The target was a phage-related tail component protein from Mannheimia haemolytica, possibly a single domain of it: MITVKFYGHLRKFGTDFRLEVKDTAEAIRALCSQLTGLRETLRDGIYKVRIGKQYLDASALEKGLFYCLKKGQTIHFTLLSKGRKAGVFSKLC

The starting binder was a 113-residue nanobody: QVQLQESGGGLVQPGGSLRLSCAASGTDFSKLAMGWYRQAPGKERELVASISSSGITIYAESVEGRFTISRDNVKNTLYLQMNSLKPEDTAMYYCRDMNSNSWGQGTQVTVSS

Structure prediction before any mutation:
Amino acid sequence: MITVKFYGHLRKFGTDFRLEVKDTAEAIRALCSQLTGLRETLRDGIYKVRIGKQYLDASALEKGLFYCLKKGQTIHFTLLSKGRKAGVFSKLC
Amino acid sequence: QVQLQESGGGLVQPGGSLRLSCAASGTDFSKLAMGWYRQAPGKERELVASISSSGITIYAESVEGRFTISRDNVKNTLYLQMNSLKPEDTAMYYCRDMNSNSWGQGTQVTVSS
């Protein structure tokens, strides 16, 4: 069981979610498939992703989404800027 | 068009249990992502739990460990098992087809001593 936390305007979808997934990519796919409008929202922005204490910067984001999650880890999503530059998340959704 | 009918709400004491049901018709239920939402007076509807067509579940943190969402694709029915109920769980509970944005009529859950 892992936790996903949404910050800022993402909180309209909920703030804290509990999921059984192996990696961040699977979490994003599950959330996008089950939270109406999330796919579009992620596509329309650039987001910072943090897993526990480790930030996934832009250069590490694509690979970092497939790192195995440890039980009880928290994935944090925060908007950095608006705009249609969220190609990595669009592929997942 | 999908049609959704909730049942199983009622008045229960704190610490009690209820099981909500949502009967679905009018589409292939097995292909739907389904969810339970709740709305307390004066508040917006919030996600309680959802389940994908493949069975992947999502819970609001406030209910995780107390509530269990499940589906029966033979009976075309969505369930919410609610245990260890608290007064803050008092709300109108709605079934939702996440694919078409269709909602049921709601069933009232009241947790009071």

Numbering is sequential along each chain and follows no antibody scheme. The structures and binding effects described here are plausible, but all were computed and none was measured.

The site combined a target strand, Asp16 to Leu19, with a helix carrying Ala30, Leu31 and Gln34. Binder Ile58, in CDR2, lay against those helix residues and target Phe17 and Leu19, while binder Ser50, Ile51, Ser52 and Ile56 hydrogen-bonded to target Gln34. Along the strand, binder Tyr59 and Glu61 paired their backbones with target Arg18 and Asp16, respectively. The binder's framework also placed Leu47 against target Phe17 and Glu64 in a salt bridge with target Arg18, and CDR3 reached target Thr36. A script chose the binder mutations, applying each set to the best design so far, the baseline.

Trial 1 introduced p.Thr57Gln in CDR2, where threonine grazed target Arg18, Leu19 and Glu20. The mutation was predicted to strengthen binding and entered the baseline. Gln57 only brushed target Arg18 and Leu19, so the contacts did not explain the gain.

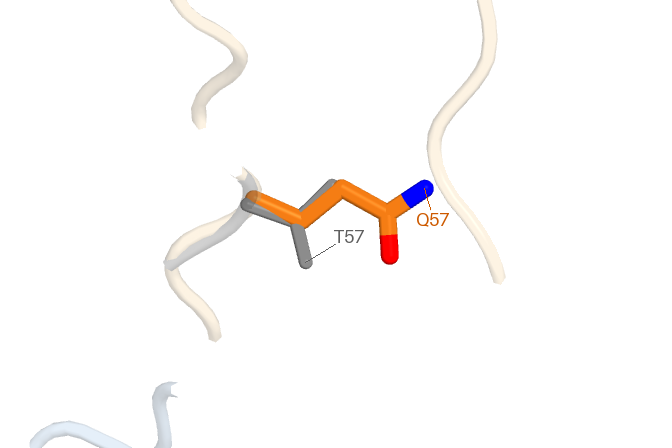
The site of p.Thr57Gln, with the old side chain gray and the new one orange; target residues, blue in close-ups, are too distant to appear here. Each close-up shows one of several predicted models, with close polar atoms joined by dashes; a bond that most other predictions lack is treated as absent in the text.

Trial 2 made p.Tyr59Gly, at the CDR2 residue whose backbone was hydrogen-bonded to that of target Arg18. The variant was expected to be a much weaker binder and was dropped. It could not be placed reliably on the target. Glycine can form the same bond, but its flexibility may have loosened the segment that presented it.

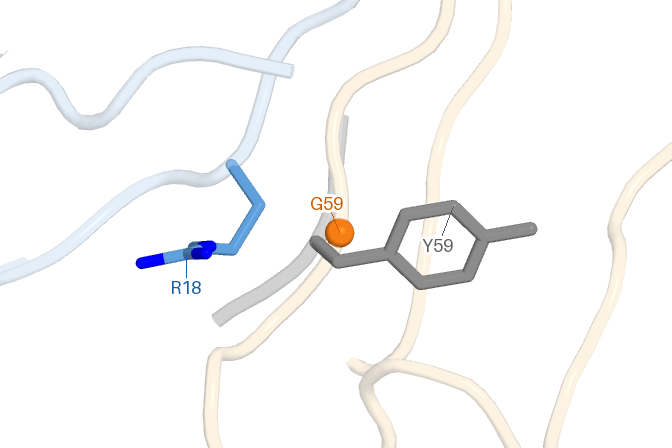
The p.Tyr59Gly mutation beside target Arg18.

Trial 3 combined p.Ile58Arg and p.Tyr59Val, changing both the side chain lodged between the target's strand and helix and the backbone partner of target Arg18. The pair scored far below the baseline and was discarded. No dependable binding geometry emerged. Burying a charge among target Phe17, Leu19 and Leu31 would probably be costly, although the valine could also have contributed.

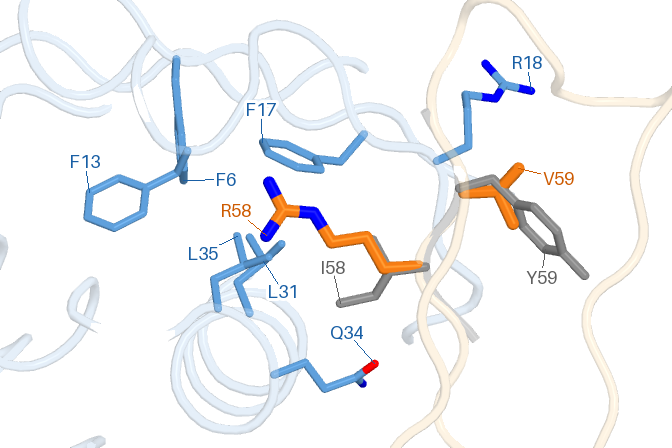
The p.Ile58Arg and p.Tyr59Val variant overlaid on the earlier pose, near target Phe17, Arg18, Leu31 and Gln34.

Trial 4 paired p.Ser52Thr with p.Tyr59Gln. In CDR2, Ser52 had rested against target Gln34 and made a backbone hydrogen bond to it, while Tyr59 paired with target Arg18. This was a far poorer predicted binder, and the baseline stood. Its position on the target was uncertain; crowding by the branched threonine and loss of the aromatic ring were both possible causes.

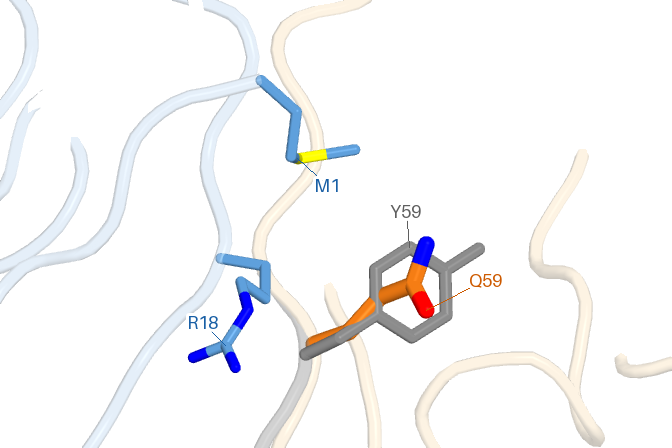
The p.Tyr59Gln mutation with target Met1 and Arg18.

In trial 5, p.Ile58Gln and p.Tyr59Trp replaced the residues facing the target's hydrophobic patch and its Arg18 backbone. Together they were predicted to weaken binding greatly, and neither was kept. The modelled complex was too uncertain to interpret. A polar amide would plausibly suit that patch poorly, but tryptophan's bulk could not be excluded as a cause.

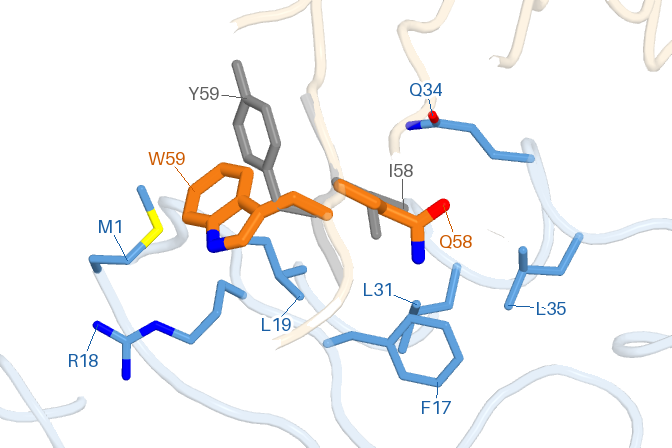
The p.Ile58Gln and p.Tyr59Trp variant superposed on the earlier pose, with target Phe17, Arg18, Leu19 and Leu31.

Trial 6 brought p.Tyr59Phe together with p.Met98Ile in CDR3. The old residues had made backbone hydrogen bonds to target Arg18 and Thr36, respectively. The result was a better predicted binder and became the baseline. Phe59 preserved the strand pairing, and Ile98 lay against target Gln34 without the bond to Thr36. Binder Arg96 now bonded to that threonine, and binder Ile56 reached target Ala30. The tyrosine hydroxyl appeared dispensable, though neither mutation could be credited alone.

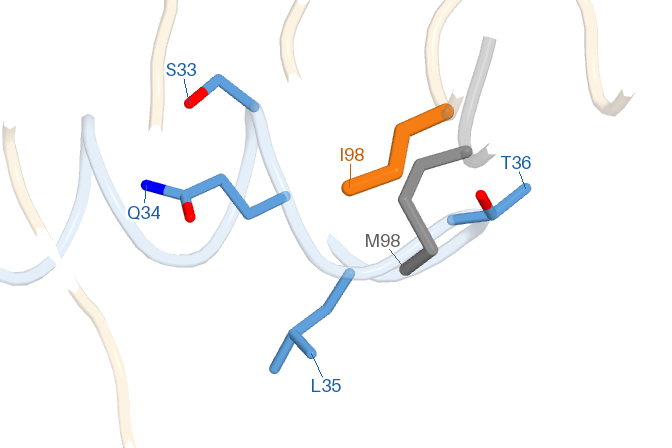
The p.Met98Ile mutation beside target Ser33, Gln34, Leu35 and Thr36.

Trial 7 tested p.Ile58Leu alone, at the side chain touching target Phe17, Leu19, Ala30, Leu31 and Gln34. It scored below the baseline, so isoleucine stayed. Leucine retained most of those neighbours but exchanged target Ala30 for Leu35. Since the two side chains are isomers, the loss probably reflected how the position of the branch fitted the helix.

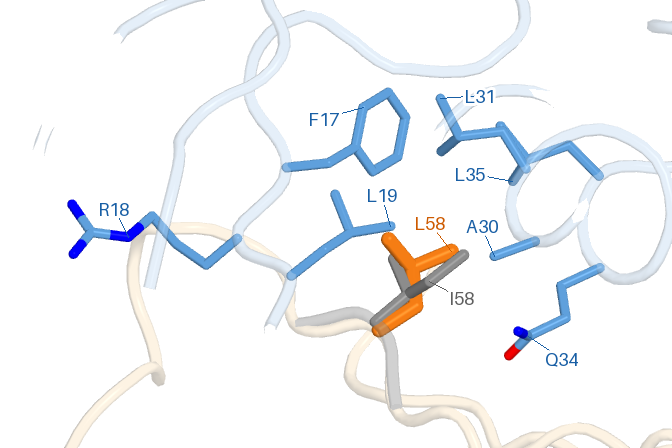
The p.Ile58Leu mutation among target Phe17, Leu19, Ala30, Leu31, Gln34 and Leu35.

Trial 8 applied p.Ile58Tyr and p.Phe59Trp, enlarging both the residue on the hydrophobic patch and the one paired with target Arg18. The variant was expected to be a far weaker binder and was set aside. It had no trustworthy placement. Two larger side chains may have kept CDR2 from settling against the strand, but their effects were inseparable.

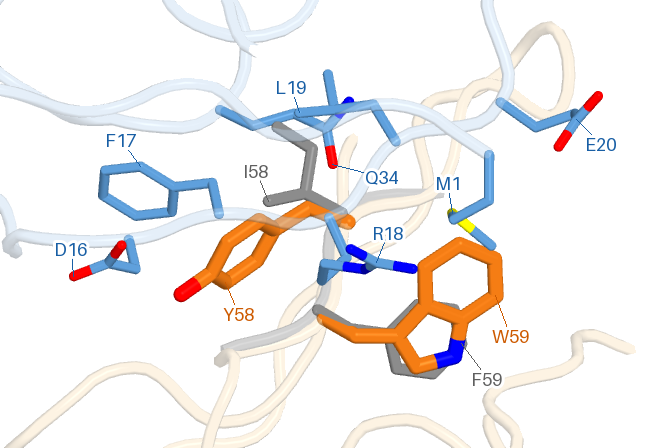
The p.Ile58Tyr and p.Phe59Trp variant overlaid on the earlier pose, with target Asp16 through Glu20 and Gln34.

Trial 9 made p.Ile58Val, trimming one carbon from the side chain that bridged the target's strand and helix. This was predicted to weaken binding sharply and was not retained. Valine still touched target Phe17, Leu19 and Leu31, but no longer Ala30 or Gln34. Hydrophobicity and beta branching were apparently insufficient without isoleucine's reach.

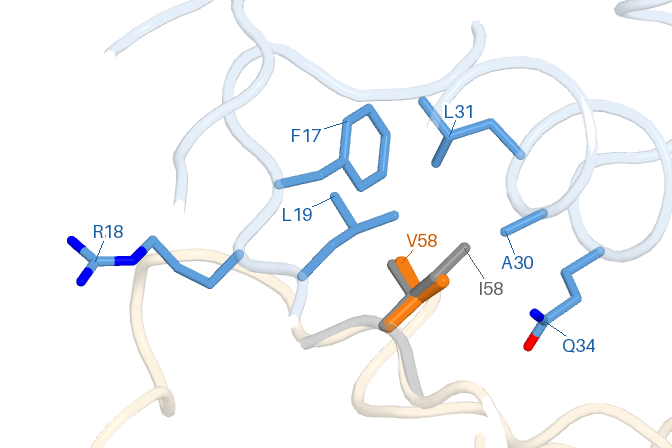
The p.Ile58Val mutation among target Phe17, Leu19, Ala30, Leu31 and Gln34.

Trial 10 combined p.Gln57Tyr and p.Phe59Asp. In this baseline Gln57 skimmed target Arg18, Leu19 and Glu20, and Phe59 held the backbone pairing. The variant scored far below the baseline and was dropped. Yet Tyr57 met target Met1 and Glu20, and Asp59 kept the pairing while adding a salt bridge to target Arg18. Meanwhile, binder Glu61 and Glu64 lost their packing against that arginine, and Glu64 also left target Met1. Another carboxylate may have competed with these glutamates, although the tyrosine's part was unknown.

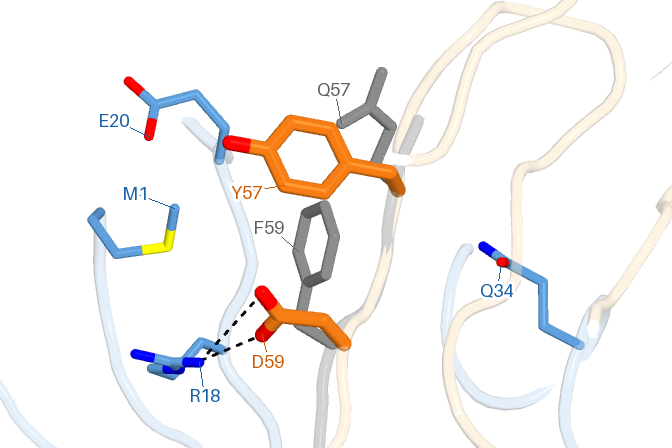
The p.Gln57Tyr and p.Phe59Asp mutations with target Met1, Arg18, Glu20 and Gln34.

Trial 11 introduced p.Ile51Asn and p.Ser52Leu in CDR2, where Ile51 made a backbone hydrogen bond to target Gln34 and Ser52 leaned on the same residue. This much poorer predicted binder was rejected. Asn51 had no persistent contact, while Leu52 lay against target Ala30 and Gln34. Binder Ile56 lost its packing on that alanine and its bond to that glutamine, and touched target Val21. Leucine may have displaced it, and new contacts from binder Tyr37 and Leu47 evidently did not compensate.

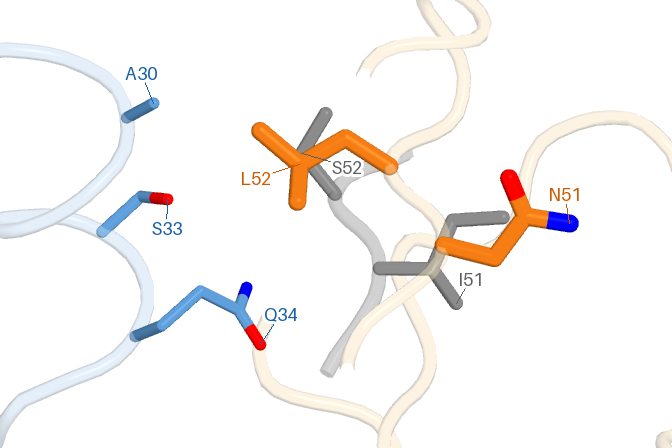
The p.Ile51Asn and p.Ser52Leu mutations near target Ala30, Ser33 and Gln34.

Trial 12 shortened two side chains that touched target Gln34, through p.Ser52Gly and p.Ile98Val. The variant was expected to be a stronger binder, and both mutations were carried forward. Gly52 made only glancing contact with the glutamine, while Val98 remained against it. Less bulk may have let the loops settle around the helix, but the contacts gave no clear explanation and singled out neither mutation.

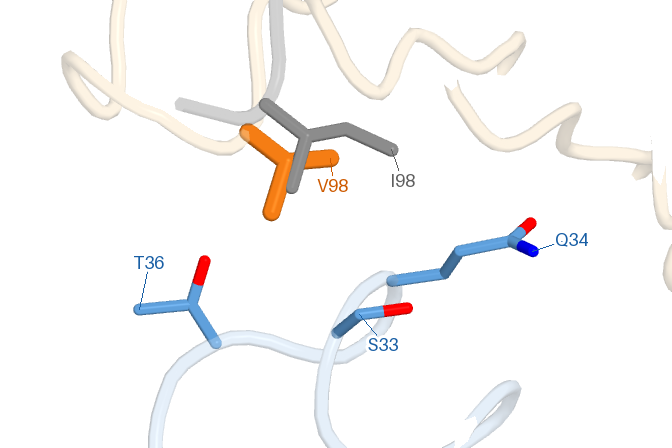
The p.Ile98Val mutation with target Ser33, Gln34 and Thr36.

In trial 13, p.Ile51Pro and p.Phe59Ile altered residues with backbone hydrogen bonds to target Gln34 and Arg18, respectively. They were predicted to weaken binding substantially and were discarded. Ile59 kept its bond, but Pro51 had no lasting contact. Binder Ser50 lost its bond to target Gln34, which acquired binder Met34 and Tyr37 as partners, and binder Ile56 left target Glu26 and Ala30. Proline's constrained backbone could have reshaped CDR2, though losing the Phe59 ring may also have mattered.

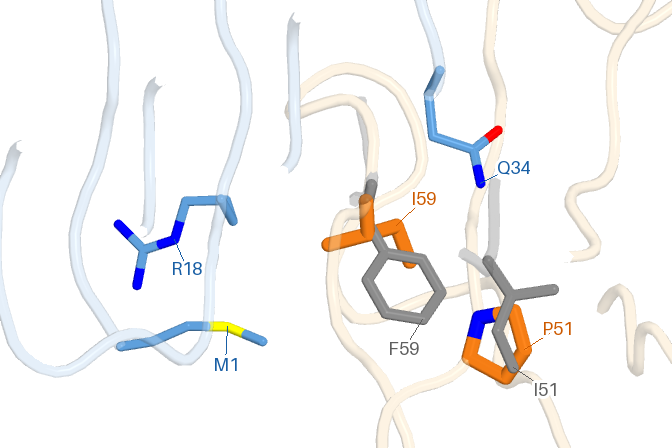
The p.Ile51Pro and p.Phe59Ile mutations with target Met1, Arg18 and Gln34.

Trial 14 made p.Ile51Gly alone, removing the side chain from a residue that engaged target Gln34 through a backbone bond. It scored far below the baseline, which was unchanged. Both Gly51 and binder Ile56 lacked their bonds to the glutamine, suggesting that added flexibility had unsettled the loop beyond the mutated position.

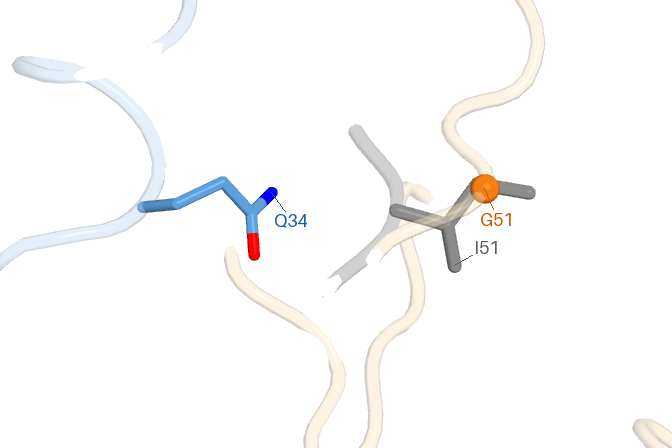
The p.Ile51Gly mutation beside target Gln34.

Trial 15 joined p.Ile58Ser, on the target's hydrophobic patch, with p.Phe59Tyr, which restored the original partner of target Arg18. The variant was a far poorer predicted binder and was not kept. No convincing complex was obtained. Since earlier baselines had tolerated tyrosine, the likelier cause was serine, too small and polar to cover the patch.

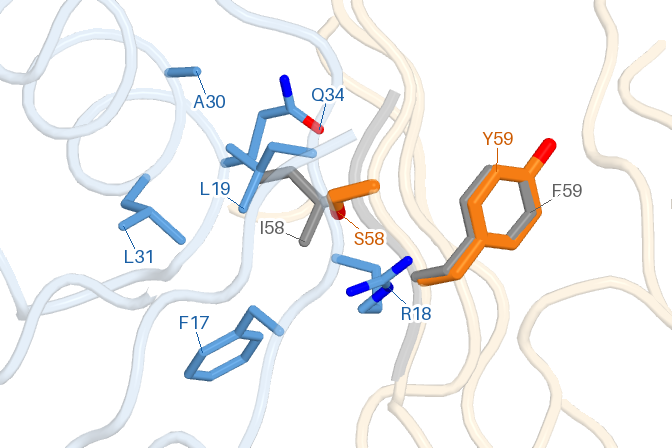
The p.Ile58Ser and p.Phe59Tyr variant superposed on the earlier pose, near target Phe17, Arg18, Leu19, Ala30, Leu31 and Gln34.

Trial 16 tested p.Ile51Ala, again at a backbone link to target Gln34. It scored about level with the baseline, which kept isoleucine. Ala51 preserved the bond, and binder Ile56 gained contact with target Val21. Set beside glycine, this suggested that a methyl group sufficed to maintain the backbone geometry and that a large side chain was unnecessary.

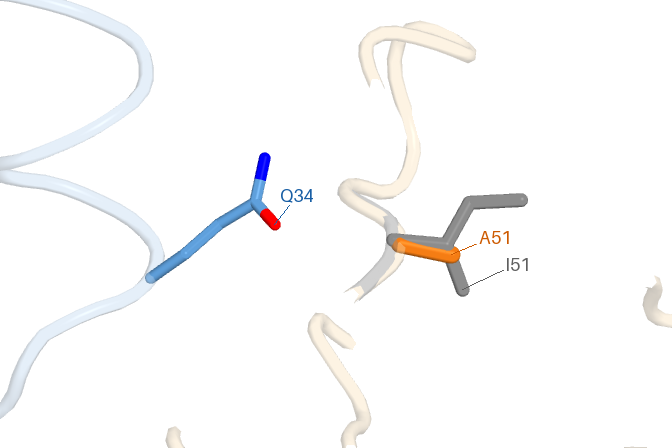
The p.Ile51Ala mutation beside target Gln34.

Trial 17 combined p.Ile56Val and p.Val98Ile. Binder Ile56 had touched target Glu26 and Ala30 and made a backbone bond to target Gln34, against which binder Val98 also rested. Predicted binding was essentially unchanged, and neither mutation was adopted. Val56 lost only the Glu26 contact, and Ile98 stayed against the glutamine. Both positions seemed to accept either residue, although opposing effects could have cancelled.

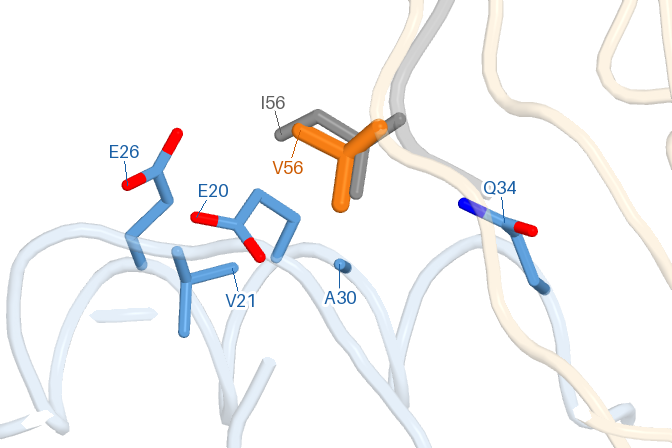
The p.Ile56Val mutation among target Glu20, Val21, Glu26, Ala30 and Gln34.

Trial 18 placed p.Ala33Asn in CDR1, where alanine lightly brushed target Ser33 and Gln34. The variant was a comparable predicted binder, so the baseline stood. Asn33 formed a hydrogen bond to the backbone of target Ser33, whose benefit may have been offset by the cost of removing water from the amide.

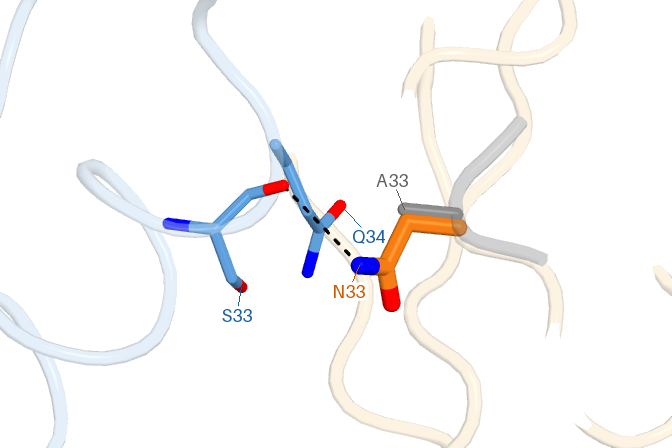
The p.Ala33Asn mutation facing target Ser33 and Gln34.

The best design overall was the one from trial 12, carrying p.Ser52Gly, p.Thr57Gln, p.Tyr59Phe and p.Met98Val relative to the start. It was a far better predicted binder than the starting nanobody, with a confidently modelled interface.

Its sequence was: QVQLQESGGGLVQPGGSLRLSCAASGTDFSKLAMGWYRQAPGKERELVASIGSSGIQIFAESVEGRFTISRDNVKNTLYLQMNSLKPEDTAMYYCRDVNSNSWGQGTQVTVSS

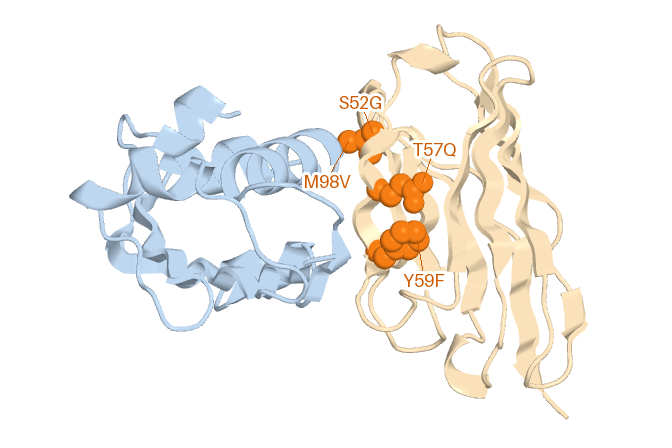
The final complex, with the target pale blue, the binder pale orange and the side chains that differ from the start as orange spheres.

Against this target, the predictions favored a CDR2 that spanned strand and helix, with isoleucine at binder position 58 covering target Phe17, Leu19, Ala30, Leu31 and Gln34. They favored phenylalanine or tyrosine at binder position 59, paired with the backbone of target Arg18 and supported by framework Glu61 and Glu64. Target Gln34 was best held by binder Ser50, isoleucine or alanine at 51, and a branched hydrophobic residue at 56. Binder Gln57 helped for unclear reasons, and Gly52 and Val98 were favored as a pair.

The changes to avoid, by the same predictions, were glycine at binder position 51 or 59 and even conservative replacement of Ile58. Polar or aromatic residues at 58, asparagine or proline at 51, larger residues at 52, and tryptophan or other, nonaromatic side chains at 59 also fared badly, though only ever in combination. New hydrogen bonds and salt bridges brought no predicted advantage when the existing packing and backbone bonds were disturbed.